# Side-chain swaps in a minibinder against ribosomal protein uL23

The target is large ribosomal subunit protein uL23 from Candidatus Roizmanbacteria.

Target sequence: MRVHNVIIKPIITEKALSQTARGLYVFEVDVKANKHMIKETIEKIFKDITVASVKTMVTHGKQKRVGRRMKTKQSPDTKKAYIYLSKGKIDIIPSSQ

Starting binder: GSHVREYVARHRGNIYWIYAFRDYLIVWENSDYGLRQLMPRKLSSAQEAERLAKEIALRIENQ

A model of the two together, with the target as the first chain:
């Protein structure tokens, strides 16, 4: 059985990066990850930070037909985690240096 | 339009997410130990950031 990767990658867009000024950070996470797992993993990965809260949102994949008369096949679902820090910051962009 | 370029490279089971955003180069490693930030840098231009991001991705793939 394979160990889950809770945090997959940062979400780097103009909107996501503008939100870091307010202590909000967005990551793509494993669809099966819950808020507790996400908080623990983020605090393990990054030093000197405290997560105040985590909000998650699932984006369901689009359905399309596959094969000749097939069942509809859905693209993989993805989950984003919106992570609010009460202490510290995550340097997604090295803007200070 | 979007000014973010994302490159993906894989080496020995690790995944490297490499971003060129404006004149920034951002590298993240995803391994069995989780996600870790590597090599964040501000470069002289967006073109230089994109060129180096692509070069890094190719070098990781070819190790």
């Amino acid at each position: 059985m394979r160990v889950h990767n809770v945090i997959i990658k940062p979400i780097i867009t103009e909107k996501a990066l503008s939100q870091t000024a307010r202590g909000l950070y967005v990551f793509e996470v494993d669809v099966k990850a819950n808020k507790h797992m996400i908080k623990e993993t983020i605090e393990k990965i990054f030093k000197d930070i405290t997560v105040a809260s985590v909000k998650t949102m699932v984006t369901h994949g689009k359905q399309k037909r596959v094969g000749r008369r097939m069942k509809t096949k859905q693209s993989p679902d993805t989950k984003k985690a919106y992570i609010y820090l009460s202490k510290g910051k995550i340097d997604i962009i090295p803007s200070s240096q | 339009g979007s000014h973010v370029r994302e490159y993906v490279a894989r080496h020995r089971g690790n995944i490297y997410w490499i971003y060129a955003f404006r004149d920034y180069l951002i590298v993240w490693e995803n391994s069995d130990y989780g996600l870790r930030q590597l090599m964040p840098r501000k470069l002289s231009s967006a073109q230089e950031a994109e060129r180096l991001a692509k070069e890094i991705a190719l070098r990781i793939e070819n190790q």

Every structure and binding outcome described here is computed, not measured.

## Step 1: Asparagine 30 to aspartate, leucine 35 to phenylalanine, glutamine 37 to arginine

On the binder's third strand, Asn30 hydrogen-bonds to the target backbone at Ile7 and Ile8. On the fourth, Leu35 rests against target Ile7, Lys9 and Phe27, while Gln37 bonds to the backbone of target Asp91 and Ile92. Is binding lost with these swaps?

Result: Yes, predicted binding declines. Asp30 loses its hydrogen bonds, Arg37 bonds only to target Asp91, and Phe35 trades target Phe27 for Pro10 and Ile45. The missing bonds may matter, but no swap is tested alone. The starting binder remains the parent sequence, the best design so far and the basis for the next step.

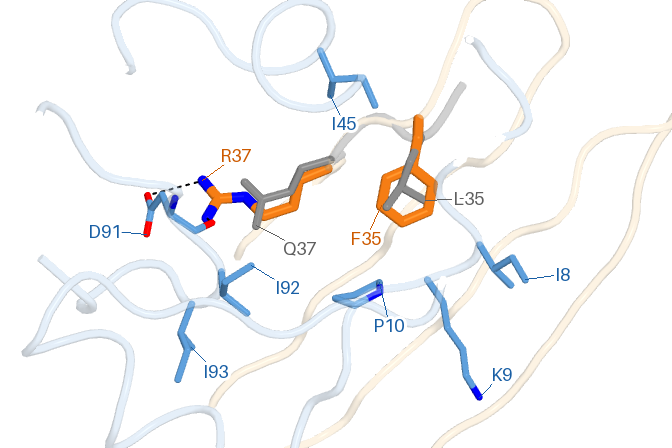
The swaps to Phe35 and Arg37 near target Lys9, Pro10, Ile45 and Asp91, with old side chains gray, new ones orange and target residues blue. Throughout, dashed lines are the polar contacts of just the one model drawn; the text follows the consensus of the predictions, so the two can differ.

## Step 2: Tryptophan 17 to aspartate

Binder Trp17, on the second strand, lies against target Lys9 and hydrogen-bonds to the backbone of target Ile8. Determine whether binding rises after this swap.

Result: No, it is predicted to fall sharply. Asp17 still meets Lys9 but lacks the hydrogen bond. A short carboxylate probably cannot replace an aromatic face along the lysine's hydrocarbon stem, despite the complementary charge.

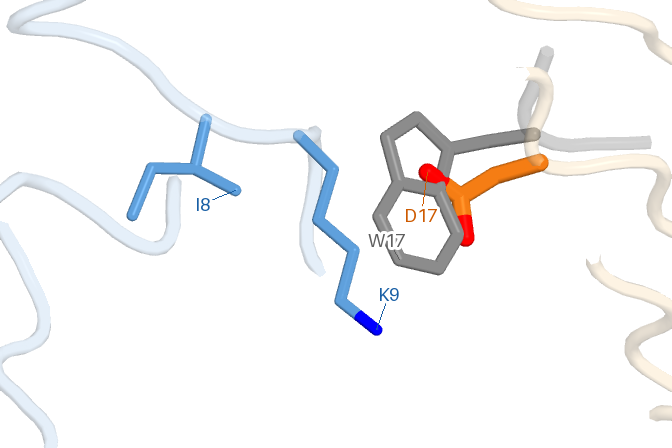
Tryptophan 17 to aspartate, beside target Ile8 and Lys9.

## Step 3: Phenylalanine 21 to lysine

Phe21, on the binder's second strand, contacts target Glu14, Leu17 and Ile93. True or false: lysine here makes a weaker binder.

Result: True, modelled binding becomes much weaker. No reliable bound arrangement emerges, so the new contacts are unknown. The greasy surface of Leu17 and Ile93 likely suits a ring better than a charge.

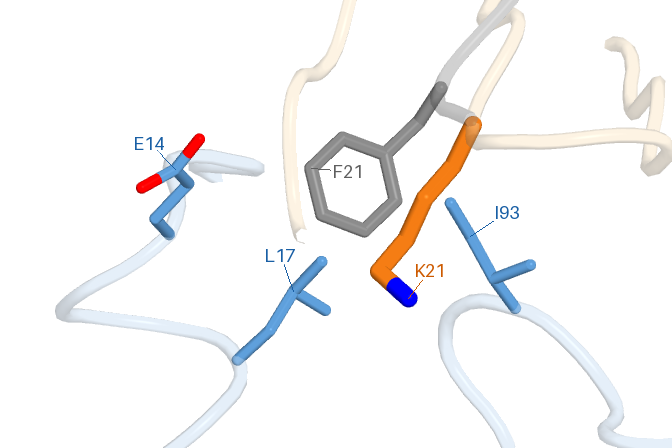
Phenylalanine 21 to lysine, with target Glu14, Leu17 and Ile93.

## Step 4: Asparagine 30 to glutamine

Binder Asn30 bonds to the backbone of target Ile7 and Ile8, and glutamine carries the same amide one carbon farther out. Is binding lost with this swap?

Result: Yes, computed binding declines. Gln30 touches Ile8 but makes neither hydrogen bond, suggesting that the amide's reach matters as much as its chemistry.

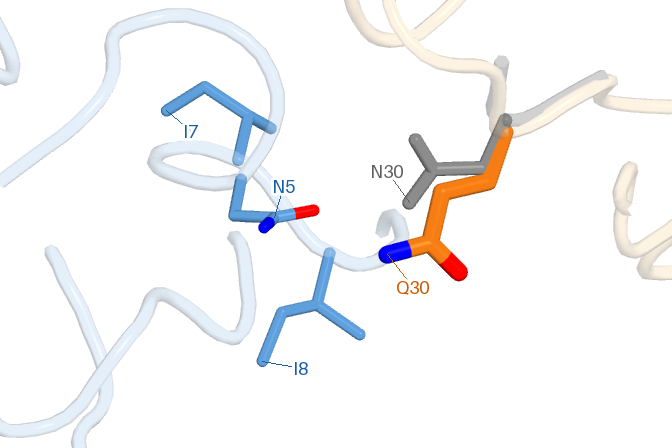
Asparagine 30 to glutamine, near target Asn5, Ile7 and Ile8.

## Step 5: Tryptophan 28 to phenylalanine

Trp28, on the binder's third strand, sits among target Pro10, Phe46 and Ile92. Determine whether binding rises with the smaller ring.

Result: Yes, predicted binding rises, and this variant becomes the parent sequence. Phe28 keeps Pro10 and Ile92 but gives up Phe46. Binder Tyr19, Ile26 and Pro40 gain contacts with target Pro10, Ile92 and Ile93, respectively. In this setting, less bulk may let the neighbors settle closer.

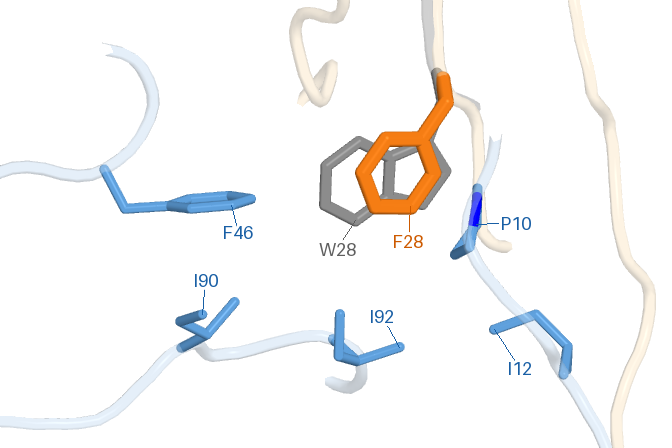
Tryptophan 28 to phenylalanine, among target Pro10, Phe46 and Ile92.

## Step 6: Valine 4 to tyrosine, phenylalanine 21 to tyrosine, tyrosine 24 to phenylalanine

Binder loop residue Val4 touches target Ile12 and Thr13, Phe21 meets target Glu14 and Leu17, and third-strand Tyr24 covers target Ile93 and Pro94. True or false: these swaps weaken binding.

Result: True, it is predicted to become far weaker. Tyr4 loses Ile12, Tyr21 adds Ile93, and Phe24 keeps the same partners, while binder Pro40 leaves Ile93. Burying the Tyr21 hydroxyl could be costly, but these modest contact changes hardly explain so large a drop.

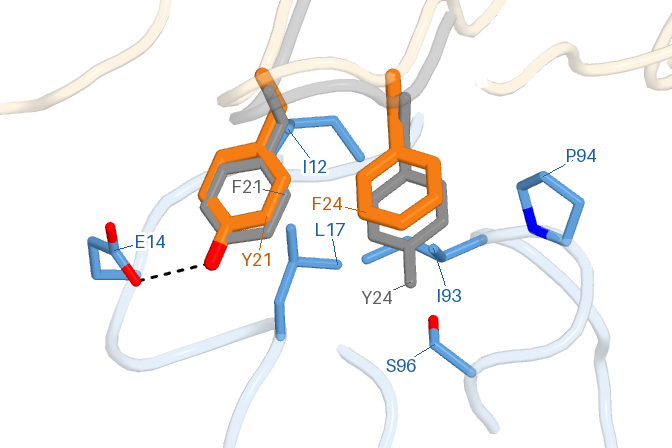
The swaps to Tyr21 and Phe24, near target Glu14, Leu17, Ile93 and Pro94.

## Step 7: Glycine 1 to alanine

Gly1, at the binder's amino terminus, only grazes target Glu14. Is binding lost with alanine?

Result: No, it is essentially preserved in the prediction. Ala1 makes no lasting target contact, so its methyl group probably adds little. Without a gain, the parent sequence stays unchanged.

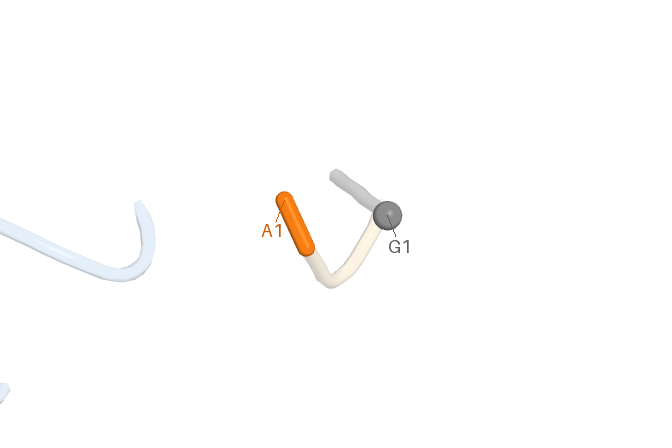
Glycine 1 to alanine, with no target residue near enough to draw.

## Step 8: Lysine 42 to arginine

Lys42, on the binder's fourth strand, just brushes target Pro94. Determine whether binding rises after this swap.

Result: No, modelled binding stays flat. Arg42 keeps both the positive charge and the glancing contact, so the target likely sees little difference.

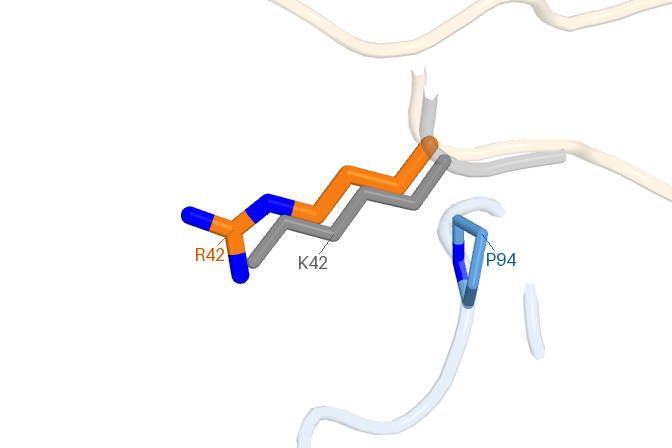
Lysine 42 to arginine, near target Pro94.

## Step 9: Aspartate 32 to asparagine

Binder loop residue Asp32 makes a backbone hydrogen bond with target His4. True or false: removing its charge makes a weaker binder.

Result: False; predicted binding barely shifts. Asn32 only skims His4, which suggests that neither the bond nor the charge contributes much.

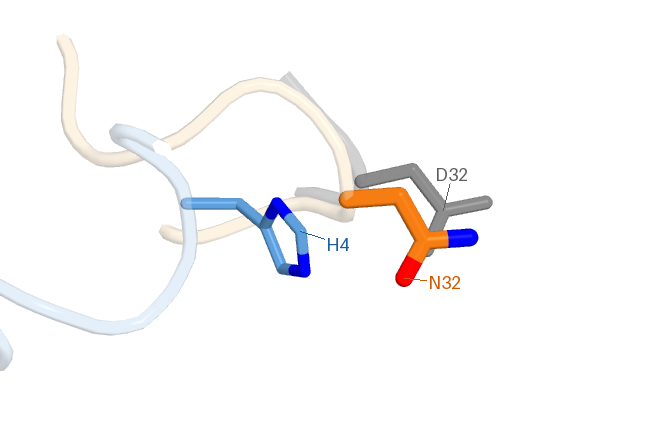
Aspartate 32 to asparagine, beside target His4.

## Step 10: Proline 40 to alanine

Pro40, on the binder's fourth strand, leans on target Ile93 and Pro94. Is binding lost with alanine?

Result: No, the prediction shows a gain, and Ala40 joins Phe28 in the parent sequence. Ala40 touches only Pro94, and binder Ile26 loses target Ile92, so contacts do not explain the improvement. Alanine may let the strand adopt a more regular shape than proline allows.

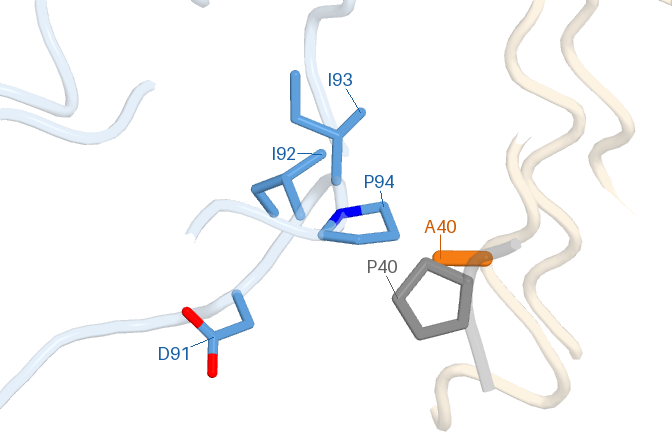
Proline 40 to alanine, near target Ile92, Ile93 and Pro94.

## Step 11: Tryptophan 17 to tyrosine

Binder Trp17 still covers target Lys9 and bonds to the backbone of target Ile8. Determine whether binding rises with a different aromatic ring.

Result: No, computed binding stays about level. Tyr17 keeps Lys9 and loses the hydrogen bond. Aspartate loses that bond too and fares far worse, so the ring seems to be what counts.

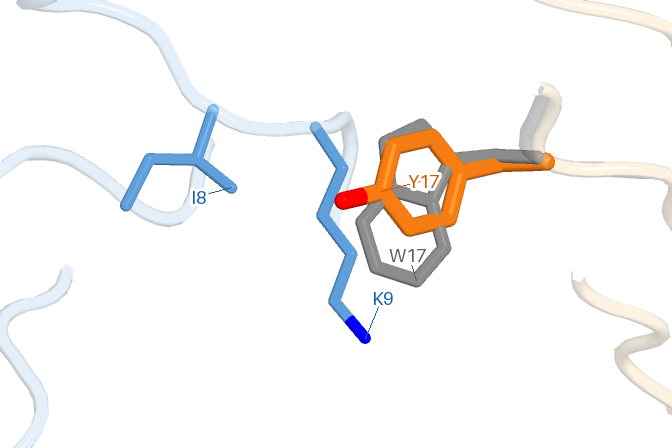
Tryptophan 17 to tyrosine, beside target Ile8 and Lys9.

## Step 12: Aspartate 32 to histidine

In the current parent sequence, Asp32 makes only faint contact with target His4. True or false: histidine here weakens binding.

Result: False; expected binding hardly moves. His32 settles against His4 with no evident benefit, again suggesting a tolerant loop position.

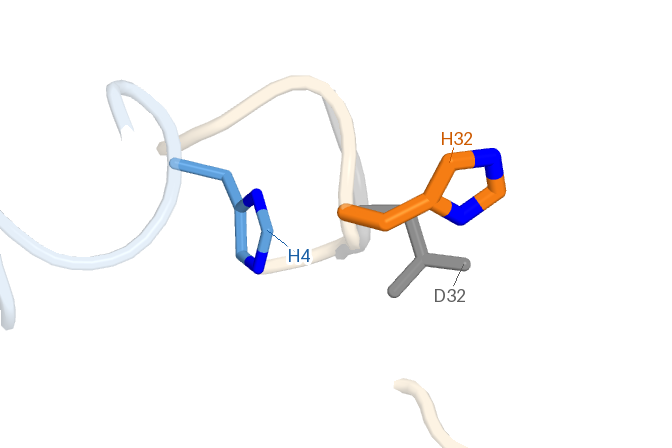
Aspartate 32 to histidine, beside target His4.

## Step 13: Arginine 22 to lysine, isoleucine 26 to leucine, alanine 40 to isoleucine

Binder loop residue Arg22 forms a salt bridge with target Glu14, third-strand Ile26 touches target Ile93, and Ala40 meets target Pro94. Is binding lost with these swaps?

Result: Yes, predicted binding declines. Lys22 loses the salt bridge, and Leu26 merely grazes target Ile92 and Ile93, although Ile40 adds Ile93. Target Pro10 gains binder Leu35 but loses binder Tyr19, and binder Tyr24 leaves Pro94. Looser charge pairing and packing may share the blame.

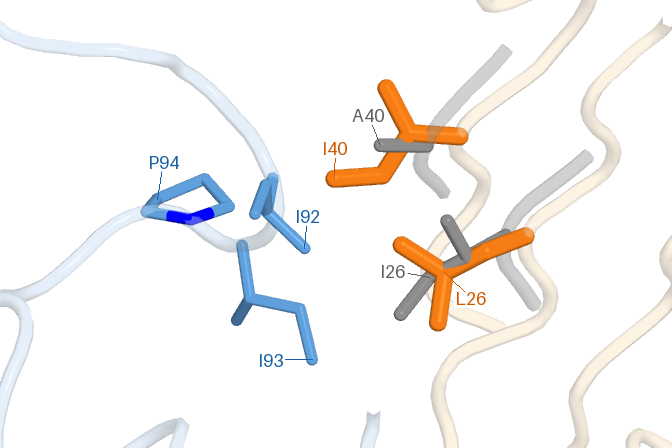
The swaps to Ile40 and Leu26, near target Ile92, Ile93 and Pro94.

## Step 14: Tyrosine 19 to leucine, phenylalanine 28 to isoleucine, leucine 35 to glutamine

Tyr19, on the binder's second strand, lies against target Pro10 and Ile12 and bonds to the Pro10 backbone. Binder Phe28 also meets Pro10, while Leu35 contacts target Ile7, Lys9 and Phe27. Determine whether binding rises after these swaps.

Result: No, modelled binding falls steeply, and the binder cannot be placed with confidence. Removing two rings and making position 35 polar probably dismantles the hydrophobic center, though each swap's share is unknown.

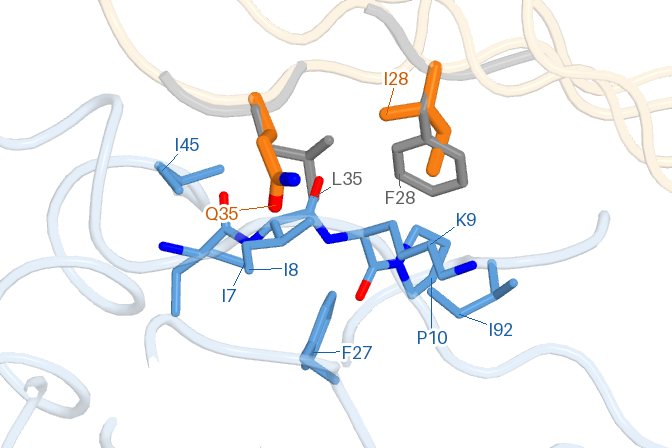
The swaps to Gln35 and Ile28, overlaid on the parent sequence's pose near target Ile7, Lys9, Pro10 and Phe27.

## Step 15: Leucine 35 to aspartate

Binder Leu35 occupies the patch formed by target Ile7, Lys9 and Phe27. True or false: aspartate here makes a weaker binder.

Result: True, predicted binding becomes much weaker. Asp35 finds no stable partner and the binder shifts. Binder Gln37 loses its bonds to the target backbone, while Phe28 picks up target Ile8 and Lys9 and Asp32 bonds to target His4. This largely nonpolar patch likely resists burying a charge.

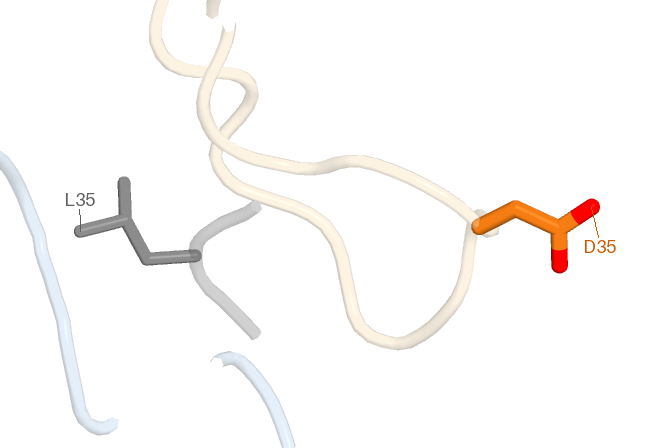
Leucine 35 to aspartate, with the old binder overlaid on the new pose and no target residue near enough to draw.

## Step 16: Phenylalanine 28 to tryptophan, glutamine 37 to proline, isoleucine 56 to tyrosine

Binder Phe28 touches target Pro10, and Gln37 bonds to the backbone of target Asp91 and Ile92. Ile56, in the binder's helix, has no regular target partner. Is binding lost with these swaps?

Result: No, predicted binding improves, and all three enter the parent sequence. Trp28 contacts target Pro10, Phe27, Phe46 and Ile92 and bonds to the Ile92 backbone. Pro37 meets target Pro94, while Tyr56 stays off the interface.

Binder Glu6 gains packing against target Lys9, Phe21 reaches target Thr13, and Asn30 bonds to the backbone of target His4. Binder Val4 and Tyr24 release target Ile12 and Pro94, respectively. Removing Gln37 may free the Ile92 backbone for tryptophan, which would explain the contrast with step 5, but no swap can be credited alone.

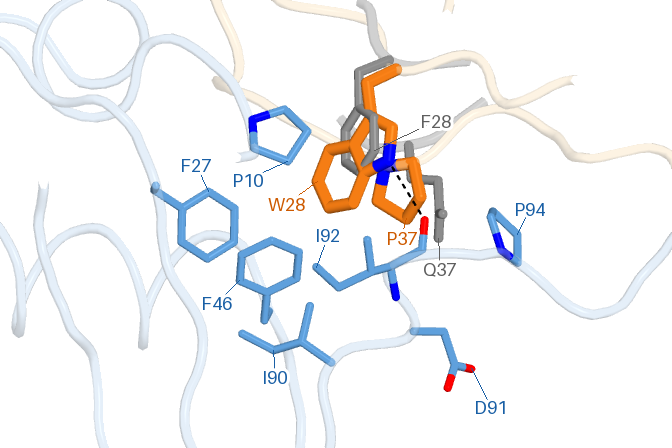
The swaps to Trp28 and Pro37, among target Pro10, Phe27, Phe46, Ile92 and Pro94.

## Step 17: Glycine 1 to lysine, isoleucine 26 to tryptophan, tryptophan 28 to valine

Binder Gly1 has no lasting target contact, Ile26 touches target Ile12 and Ile93, and Trp28 nestles among target Pro10, Phe27, Phe46 and Ile92. Determine whether binding rises after these swaps.

Result: No, computed binding falls sharply. Val28 reaches only Ile92. Trp26 takes over the Ile92 backbone bond and meets target Pro94, while Lys1 stays free. Among other shifts, binder Trp17 loses its hydrogen bond and Phe21 leaves target Ile12. The relocated ring probably cannot make up for the packing lost at position 28.

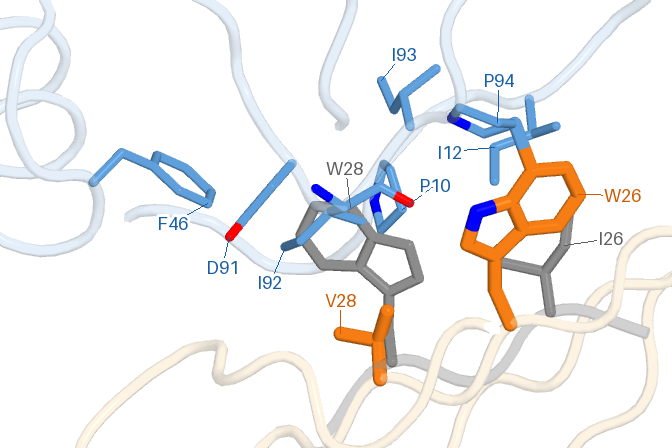
The swaps to Val28 and Trp26, near target Pro10, Phe46, Ile92 and Pro94.

## Step 18: Glycine 1 to arginine, isoleucine 26 to asparagine, leucine 35 to methionine

Binder Gly1 is unengaged, Ile26 meets target Ile12 and Ile93, and Leu35 now spans target Ile7 through Pro10, plus Phe27. True or false: these swaps weaken binding.

Result: True, it is predicted to weaken. Asn26 trades Ile93 for a bond to the backbone of target Ile92, Met35 loses target Ile8 and Pro10, and Arg1 finds no partner. Binder Val4 and Tyr24 regain contacts, while Glu6 and Phe21 lose some. The new bond seemingly does not repay the thinner central packing.

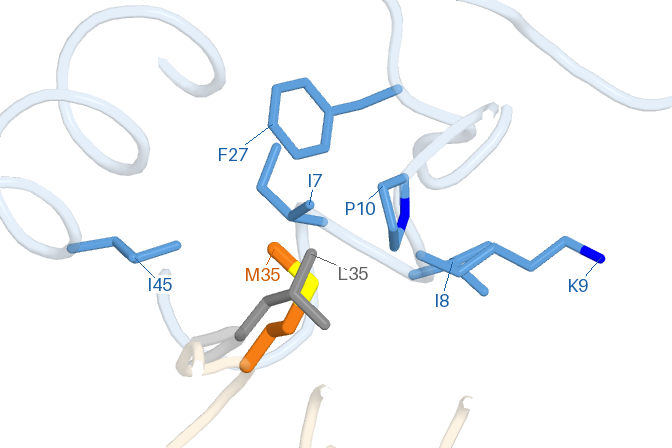
Leucine 35 to methionine, near target Ile7, Ile8, Lys9, Pro10 and Phe27.

## Step 19: Lysine 42 to alanine

Binder Lys42 now has no consistent contact with the target. Is binding lost with alanine?

Result: No, modelled binding is preserved, and the parent sequence stands. Ala42 is equally detached, so neither length nor charge appears important here.

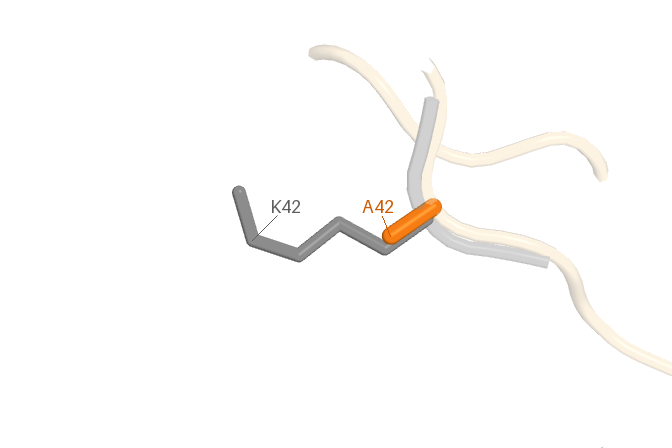
Lysine 42 to alanine, with no target residue near enough to draw.

## The final design and what the target wants

The best design is the one from step 16, predicted to bind far better than the start and with a confidently modelled interface. It carries glutamine 37 to proline, proline 40 to alanine and isoleucine 56 to tyrosine, with position 28 back at tryptophan.

Final binder: GSHVREYVARHRGNIYWIYAFRDYLIVWENSDYGLRPLMARKLSSAQEAERLAKEYALRIENQ

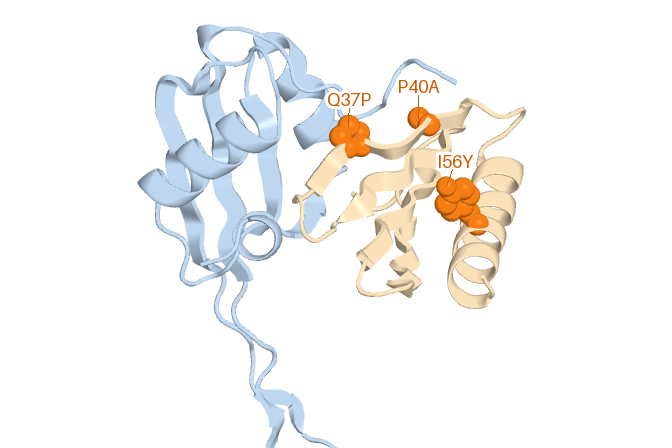
The final complex, with the target pale blue, the binder pale orange and side chains that differ from the start as orange spheres.

The predictions favor a binder sheet with a hydrophobic, ring-rich face. Single swaps support tryptophan or tyrosine at 17 against target Lys9, phenylalanine at 21 by target Leu17, and leucine at 35 against target Ile7 and Phe27. Position 28 favors an aromatic over target Pro10: phenylalanine alongside Gln37, or tryptophan together with Pro37 and Tyr56. Alanine outperforms proline at 40.

Among polar groups, the predictions favor the short amide of binder Asn30 against the target backbone at Ile7 and Ile8. Grouped swaps give less direct support for keeping binder Tyr19, Ile26 and the salt bridge from Arg22 to target Glu14.

They argue against aspartate at 17 or 35, lysine at 21, a longer amide at 30 and, less certainly, a small branched side chain at 28. Binder positions 1, 32 and 42 tolerate the single swaps tried but offer no predicted gain.